# A helical minibinder for a Flavobacteriales MarR family regulator

The starting design was an 81-residue, three-helix minibinder set against a MarR family transcriptional regulator from Flavobacteriales. All structures and binding outcomes described here were predicted, and none was measured.

Target sequence: MLNRDVVVQVMKGGNVFAEHIGNTLHPFGLSLQQFNVLRILRGRNGVAASLESITEDMIHRVSNTSRIVDKLLEKAFVKRAVCLENRRKVNIFITQKGLRLLKKIDKIINQTEETLTASLSKKEMDQLLQLLNKLKTK

Starting binder sequence: SVEEAIDAMYGIAANMGQLLVRYKERGFGEYVEEAQEFIRKFRELVENAGESEFDKVRRSYLEVVEKFKKAIRKVREALAQ

Co-folded model of the target and the binder:
């Protein structure tokens, strides 16, 4: 059944990607979800993020974003800042230590990502992205 | 420490950035663009320069604060009209 085959293969492909990226991160003491949070925060170009916005941008939208952020706080890779508009709310931002860590692993992660997609042409990768985005738009 | 001071300035600038984004989304883009540009320059300096250039980082931060205050005054004046 084609519909089932597509769903199953996308799930299996995602697991393969997560496994390889997780293995790459293991020597740095960083989980895949922790890495994802740090990349989200760096990608905000100097703009602080709420827990809600981090959760929305996560690859795996789980209810445990707060616990992931707590682990990053313990490691001093992120910090809390009180929201300017509501002092009872906090925002999260990446620290110098977190930025240095990401800089260290960028090259190695890029190589892993290149290996994982090496069997696809640029055109095929563009087509796959369009199809995956089409599936997410509901 | 120098690292802690840079993180503090970075965090304050990041919060200012969040507020400026919200004002841009509300249609006040022309009033906040300059401050947003200084935040981008400050972020790039922090990420590339490191702790050995603390005085340069500090001066860039003070410019961000100045441009942010100016942007907020302009938005406040526009809302009063």
């Amino acid at each position: 059944m084609l519909n089932r085959d597509v769903v199953v293969q996308v799930m299996k492909g995602g697991n393969v990607f997560a496994e390889h990226i997780g293995n790459t991160l293991h020597p740095f003491g960083l989980s895949l979800q922790q890495f994802n949070v740090l990349r989200i925060l760096r990608g905000r170009n100097g703009v602080a993020a709420s827990l809600e916005s981090i959760t929305e941008d996560m690859i795996h939208r789980v209810s445990n974003t707060s616990r992931i952020v707590d682990k990053l706080l313990e490691k001093a890779f992120v910090k809390r800042a009180v929201c300017l508009e509501n002092r009872r709310k906090v925002n999260i931002f990446i620290t110098q230590k977190g930025l240095r860590l990401l800089k260290k692993i960028d090259k190695i992660i890029n190589q892993t990502e290149e290996t994982l997609t090496a069997s696809l042409s640029k055109k095929e990768m563009d087509q796959l992205l369009q199809l995956l985005n089409k599936l997410k738009t509901k | 420490s120098v690292e802690e001071a840079i993180d503090a300035m970075y965090g304050i600038a990041a919060n200012m950035g969040q507020l400026l984004v919200r004002y841009k989304e509300r249609g006040f883009g022309e009033y906040v663009e300059e401050a947003q540009e200084f935040i981008r320059k400050f972020r790039e300096l922090v990420e590339n320069a490191g702790e050995s250039e603390f005085d340069k980082v500090r001066r860039s931060y003070l410019e961000v604060v100045e441009k942010f205050k100016k942007a907020i005054r302009k938005v406040r004046e526009a809302l009063a009209q």

Helix 1 of the binder made most of the contacts. Its Glu3, Asp7 and Arg22 formed salt bridges with target Arg100, Lys79 and Glu85, respectively. Between them, binder Tyr10 rested on target Phe93, Ala14 shared a backbone hydrogen bond with target Ala48, and Asn15 and Gln18 hydrogen-bonded to target Asn91. Helix 2 reached target Asn45, Gly46 and Leu99.

Every mutation was in the binder, and each mutant was compared with the parent sequence, the best design up to that point.

## Ile6Lys

Ile6Lys left the prediction essentially unchanged and was not kept. Lysine lay against target Gln96 as isoleucine had, and binder Glu3 also came into contact with that residue. The hydrocarbon stem of lysine could probably stand in for isoleucine at this polar spot.

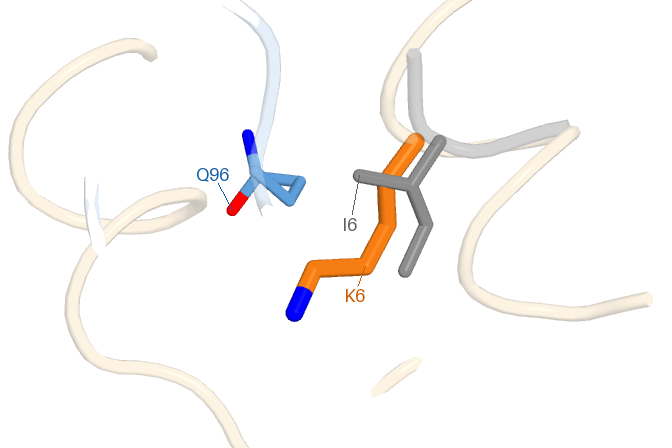
Ile6Lys beside target Gln96, with the old side chain gray, the new one orange and the target blue. In every panel, a dashed line is a polar contact in that particular model; only those that persist from model to model count as bonds in the text.

## Asn15Ser

The Asn15Ser mutant came out ahead in the prediction and became the parent sequence. Serine preserved the hydrogen bond to the backbone of target Val82 and the contact with Leu84, but gave up the bond to Asn91. That bond was evidently dispensable, and a smaller polar side chain may have fitted more easily against the target backbone.

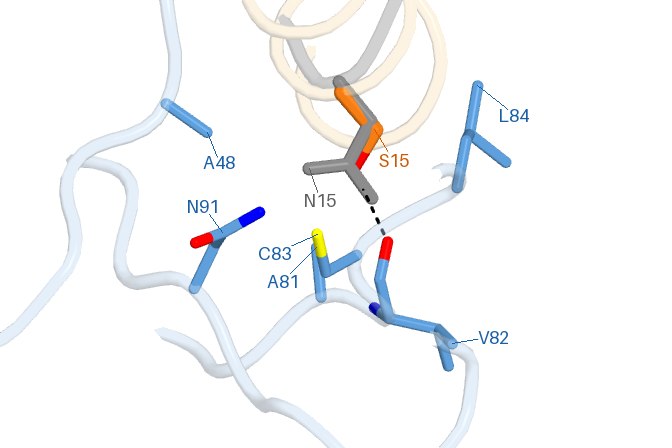
Asn15Ser among target Val82, Leu84 and Asn91.

## Asp55Glu and Lys67Ala

With Asp55Glu and Lys67Ala together, the modelled interface improved, and both were carried forward. Neither helix 3 position had steady contact with the target before or after, so contacts did not explain the gain. Glutamate and alanine both favor helices and might have steadied the fold, but their effects were not separated.

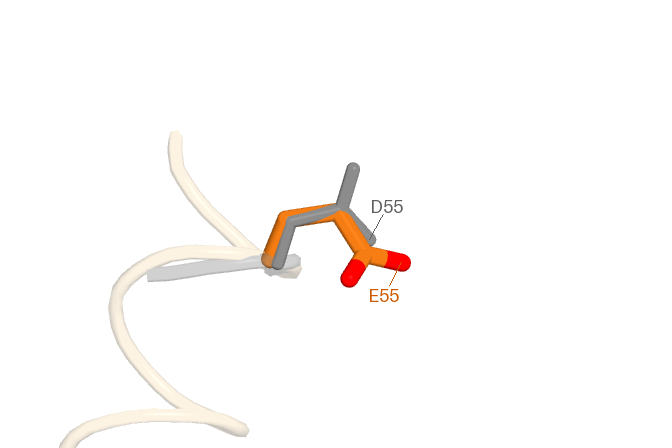
Asp55Glu, with no target residue near enough to draw.

## Gln18Ala

Gln18Ala came out behind in the prediction and was dropped. Glutamine had hydrogen-bonded to target Asn91, whereas alanine only grazed Val47, Ala48 and Asn91. In this parent sequence, the reach and bonding ability of the amide seemed to help.

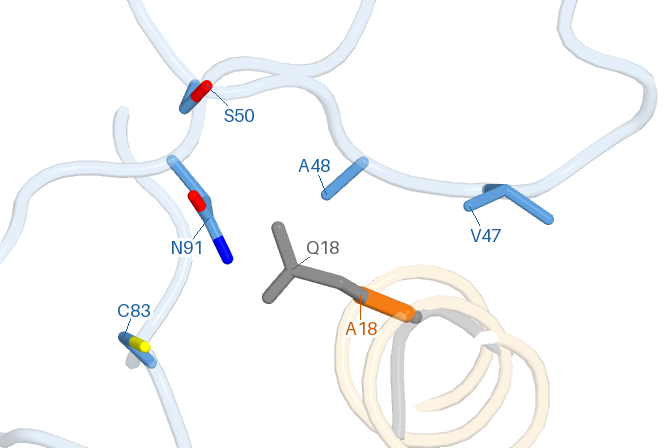
Gln18Ala near target Val47, Ala48 and Asn91.

## Ala14Met

The modelled interface deteriorated with Ala14Met, so alanine stayed. Methionine retained the backbone hydrogen bond to target Ala48 and the contacts with Val47 and Ala48, and it also reached Gly46. With the two backbones so close, a long side chain may have been hard to accommodate despite the added contact.

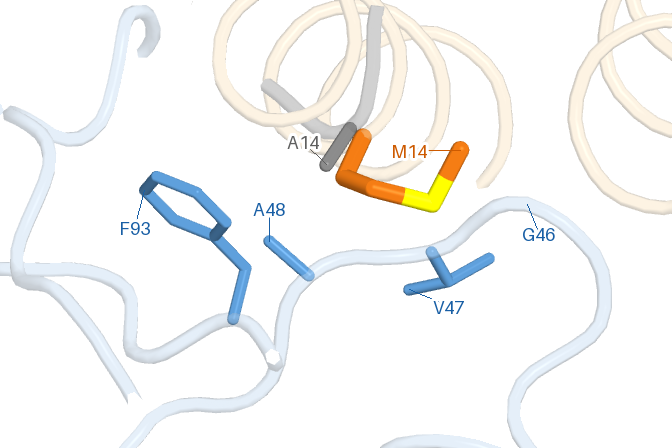
Ala14Met beside target Gly46, Val47, Ala48 and Phe93.

## Asn48Leu

Asn48Leu, in helix 2, fell behind the parent sequence in the prediction and was set aside. Both side chains only brushed target Lys103, leaving no clear explanation in the contacts. A polar amide may simply be a better neighbor for a charged lysine.

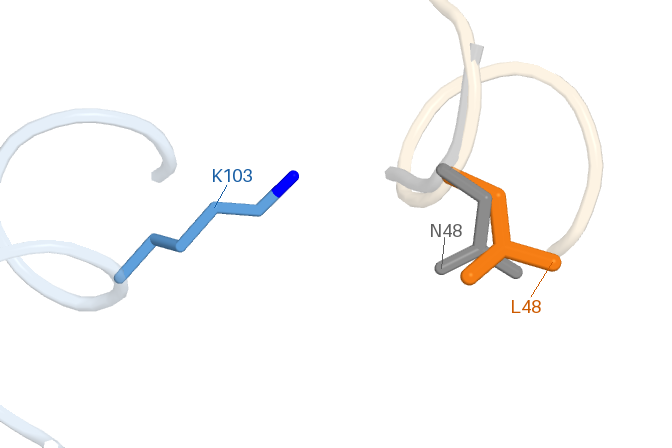
Asn48Leu near target Lys103.

## Gln18Thr and Val21Leu

Combining Gln18Thr with Val21Leu made the modelled interface deteriorate, and neither was retained. Threonine bonded to the backbone of target Ala48 in place of glutamine's bond to Asn91, while leucine sat against target Val47 as valine had. Binder Arg43 gained a hydrogen bond to the backbone of target Arg42, but binder Ala14 lost touch with Val47. Either mutation could have been responsible.

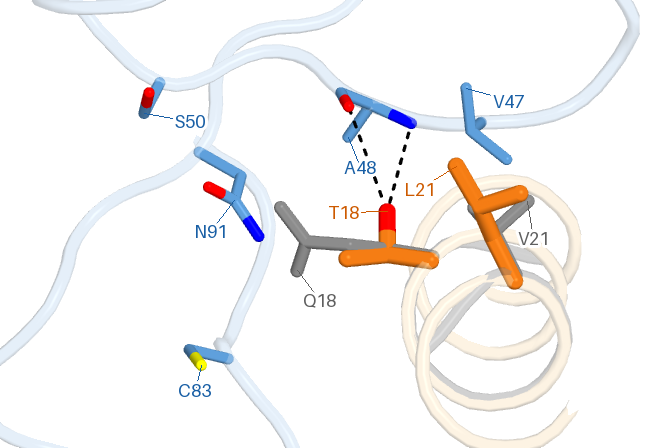
Gln18Thr and Val21Leu near target Val47, Ala48 and Asn91.

## Arg43Ile

The Arg43Ile mutant came out behind in the prediction and was discarded. Isoleucine still met target Asn45 and Gly46, but binder Ala14 lost contact with target Val47, as did binder Ile39 with Gly46. A short, branched hydrophobe probably suited this polar loop less well than a flexible arginine.

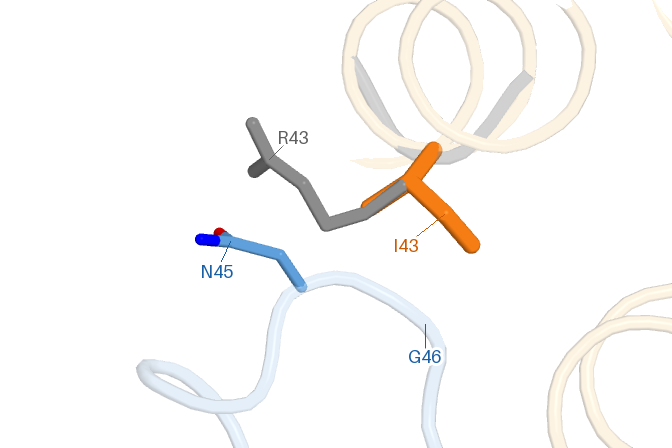
Arg43Ile against target Asn45 and Gly46.

## Ala14Gly

Ala14Gly made no appreciable difference to the prediction, and alanine was retained. Glycine kept the backbone hydrogen bond to target Ala48 but no longer nestled against Val47 and Ala48. Contacts from binder Tyr10 to target Phe93 and binder Leu19 to target Leu84 also disappeared. Taken with methionine, this suggested that smallness mattered more here than side-chain contact.

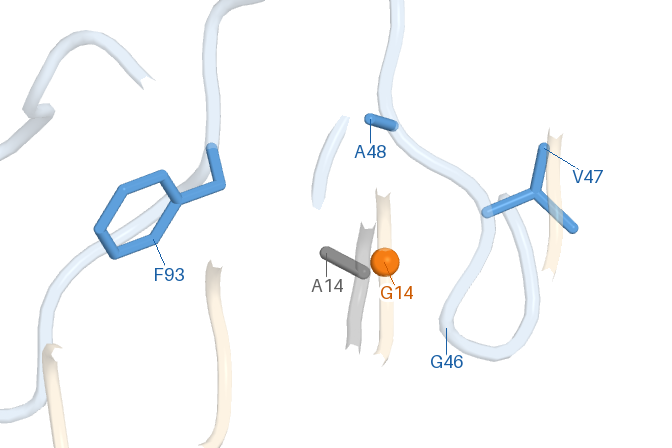
Ala14Gly beside target Val47, Ala48 and Phe93.

## Gly17Asn and Gln18Arg

Gly17Asn with Gln18Arg came out far behind in the prediction, and the pair was rejected. Where glycine had only skimmed target Val47, asparagine lay against it and bonded to the Gly46 backbone. Arginine traded the hydrogen bond to target Asn91 for one to the Ala48 backbone, touched Val47 and Asn91, and formed a salt bridge with Glu85. It also brought its positive charge close to target Arg44.

Meanwhile, binder Ala14 and Val21 lost target Val47, and binder Ile39 lost Gly46. Crowding and charge repulsion plausibly outweighed the new bonds, though neither mutation was tested alone.

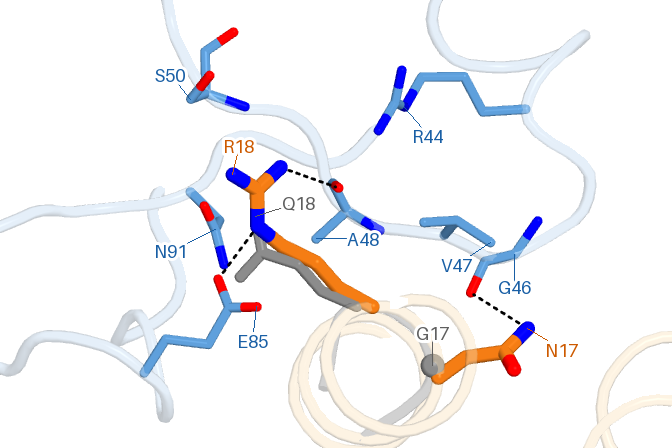
Gly17Asn and Gln18Arg among target Arg44, Gly46, Val47, Ala48, Glu85 and Asn91.

## Tyr10Leu

Tyr10Leu improved the modelled interface and joined the parent sequence. Tyrosine had rested on target Phe93 alone, whereas leucine also reached Thr95 and Gln96. New contacts linked binder Asp7 to target Lys79, Ala14 to Phe93, and Arg40 to Asn45. Binder Glu3 lost its salt bridge with target Arg100, and both Glu3 and Asp7 lost close contact with Gln96. The more compact hydrophobe may have let helix 1 settle better over the target strand.

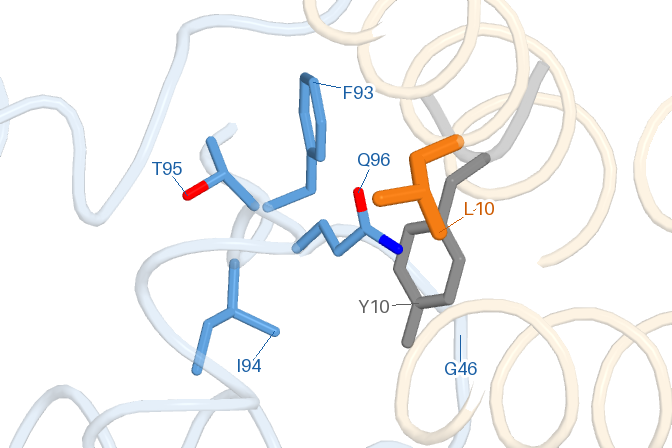
Tyr10Leu against target Phe93, Thr95 and Gln96.

## Gln18Ala and Phe54Leu

Gln18Ala paired with Phe54Leu came out level in the prediction, and neither was adopted. Alanine again gave up the hydrogen bond to target Asn91, and binder Arg40 lost contact with target Asn45. Position 54, in helix 3, had no steady target contact with either side chain. Phe54Leu or the newly inherited Leu10 might have offset the earlier cost of Gln18Ala, so the value of that bond appeared to depend on context.

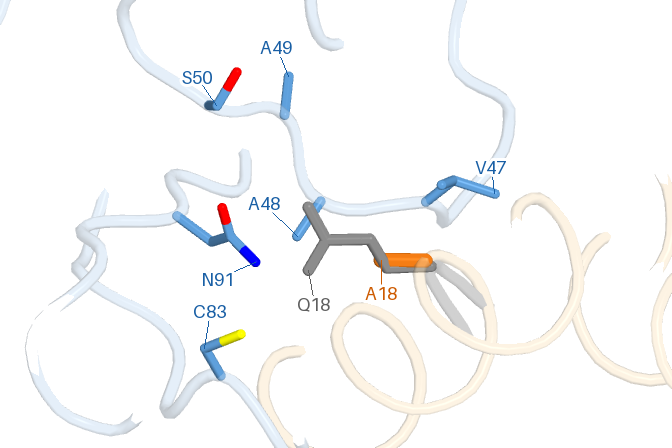
Gln18Ala near target Val47, Ala48 and Asn91.

## Ser52Glu

The modelled interface held steady with Ser52Glu, which was not kept. This binder loop position made no lasting target contact as either residue, so the added charge apparently had nothing to engage.

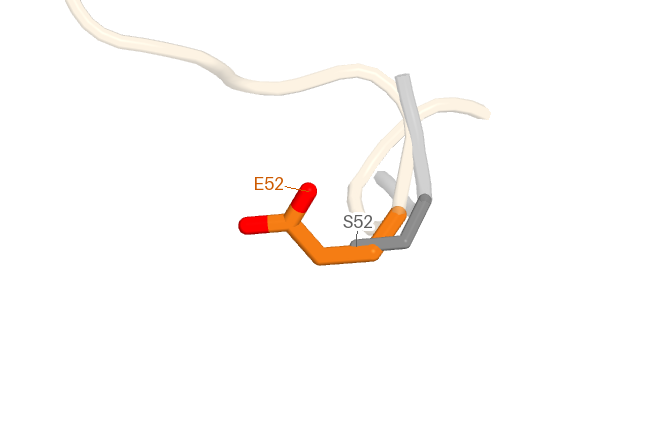
Ser52Glu, with no target residue within drawing range.

## Phe38Lys

Phe38Lys finished about even in the prediction and was left out. Neither side chain at this helix 2 position consistently touched the target. A backbone hydrogen bond from binder Ala49 to target Gln96 disappeared without evident cost.

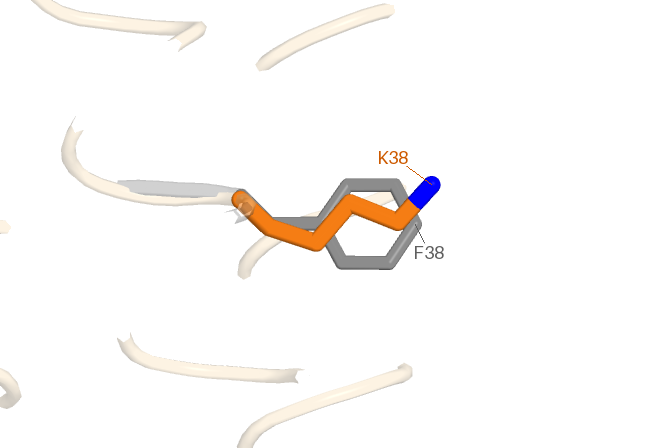
Phe38Lys, with no target residue close enough to show.

## Arg22Lys and Arg40Glu

With Arg22Lys and Arg40Glu, the modelled interface neither improved nor deteriorated, and the parent sequence stood. Lysine preserved the salt bridge with target Glu85 and also lay against it. Glutamate touched target Asn45 as arginine had. Either positive residue seemed adequate at position 22, while position 40 appeared to tolerate charge reversal opposite a neutral partner.

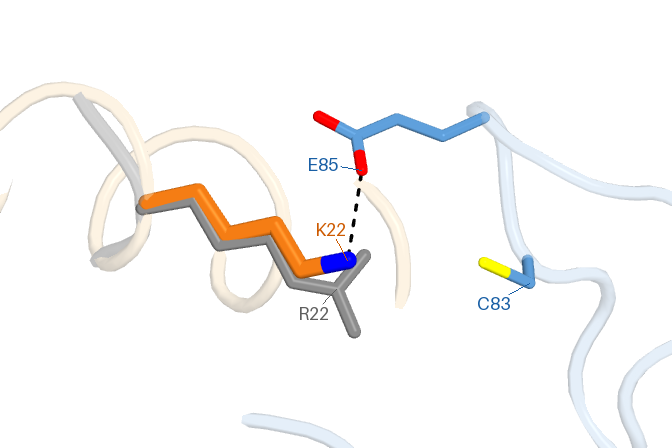
Arg22Lys near target Cys83 and Glu85.

## Met16Ala and Lys24Arg

Met16Ala and Lys24Arg together left the prediction much as it was and were not carried forward. Position 16 only grazed target Leu84 before and after, and position 24 had no steady partner. Both seemed peripheral to the interface.

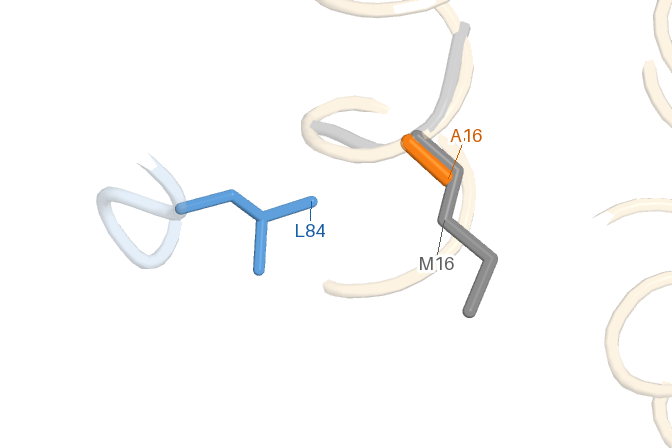
Met16Ala near target Leu84.

## The final design and the target's preferences

The best design carried Tyr10Leu, Asn15Ser, Asp55Glu and Lys67Ala. It came out far ahead of the starting design in the prediction, and its interface was modelled with confidence.

Final binder sequence: SVEEAIDAMLGIAASMGQLLVRYKERGFGEYVEEAQEFIRKFRELVENAGESEFEKVRRSYLEVVEAFKKAIRKVREALAQ

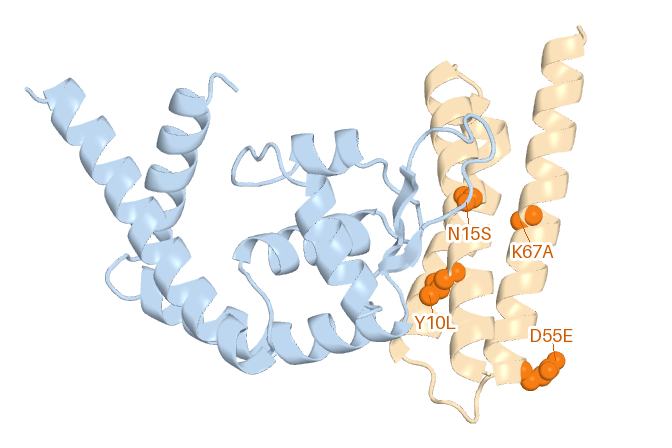
The final complex, with the target pale blue, the binder pale orange and side chains that differ from the start as orange spheres.

The predictions favored an interface led by helix 1, with leucine at binder position 10 over target Phe93, Thr95 and Gln96, a small residue at 14 against the Ala48 backbone, and serine at 15 bonding to the Val82 backbone. Glutamine was the safest choice at 18, facing target Asn91. On either side, binder Asp7 paired with target Lys79, although it was never varied, and a positive residue at 22 paired with Glu85.

On helix 2, the predictions preferred arginine at 43 by target Asn45 and Gly46, and asparagine at 48, which hydrogen-bonded to target Lys103 in the final model. They disfavored the hydrophobic replacements tried at those two sites, extra bulk at 14, and the combination of a larger residue at 17 with a positive charge at 18 near target Arg44.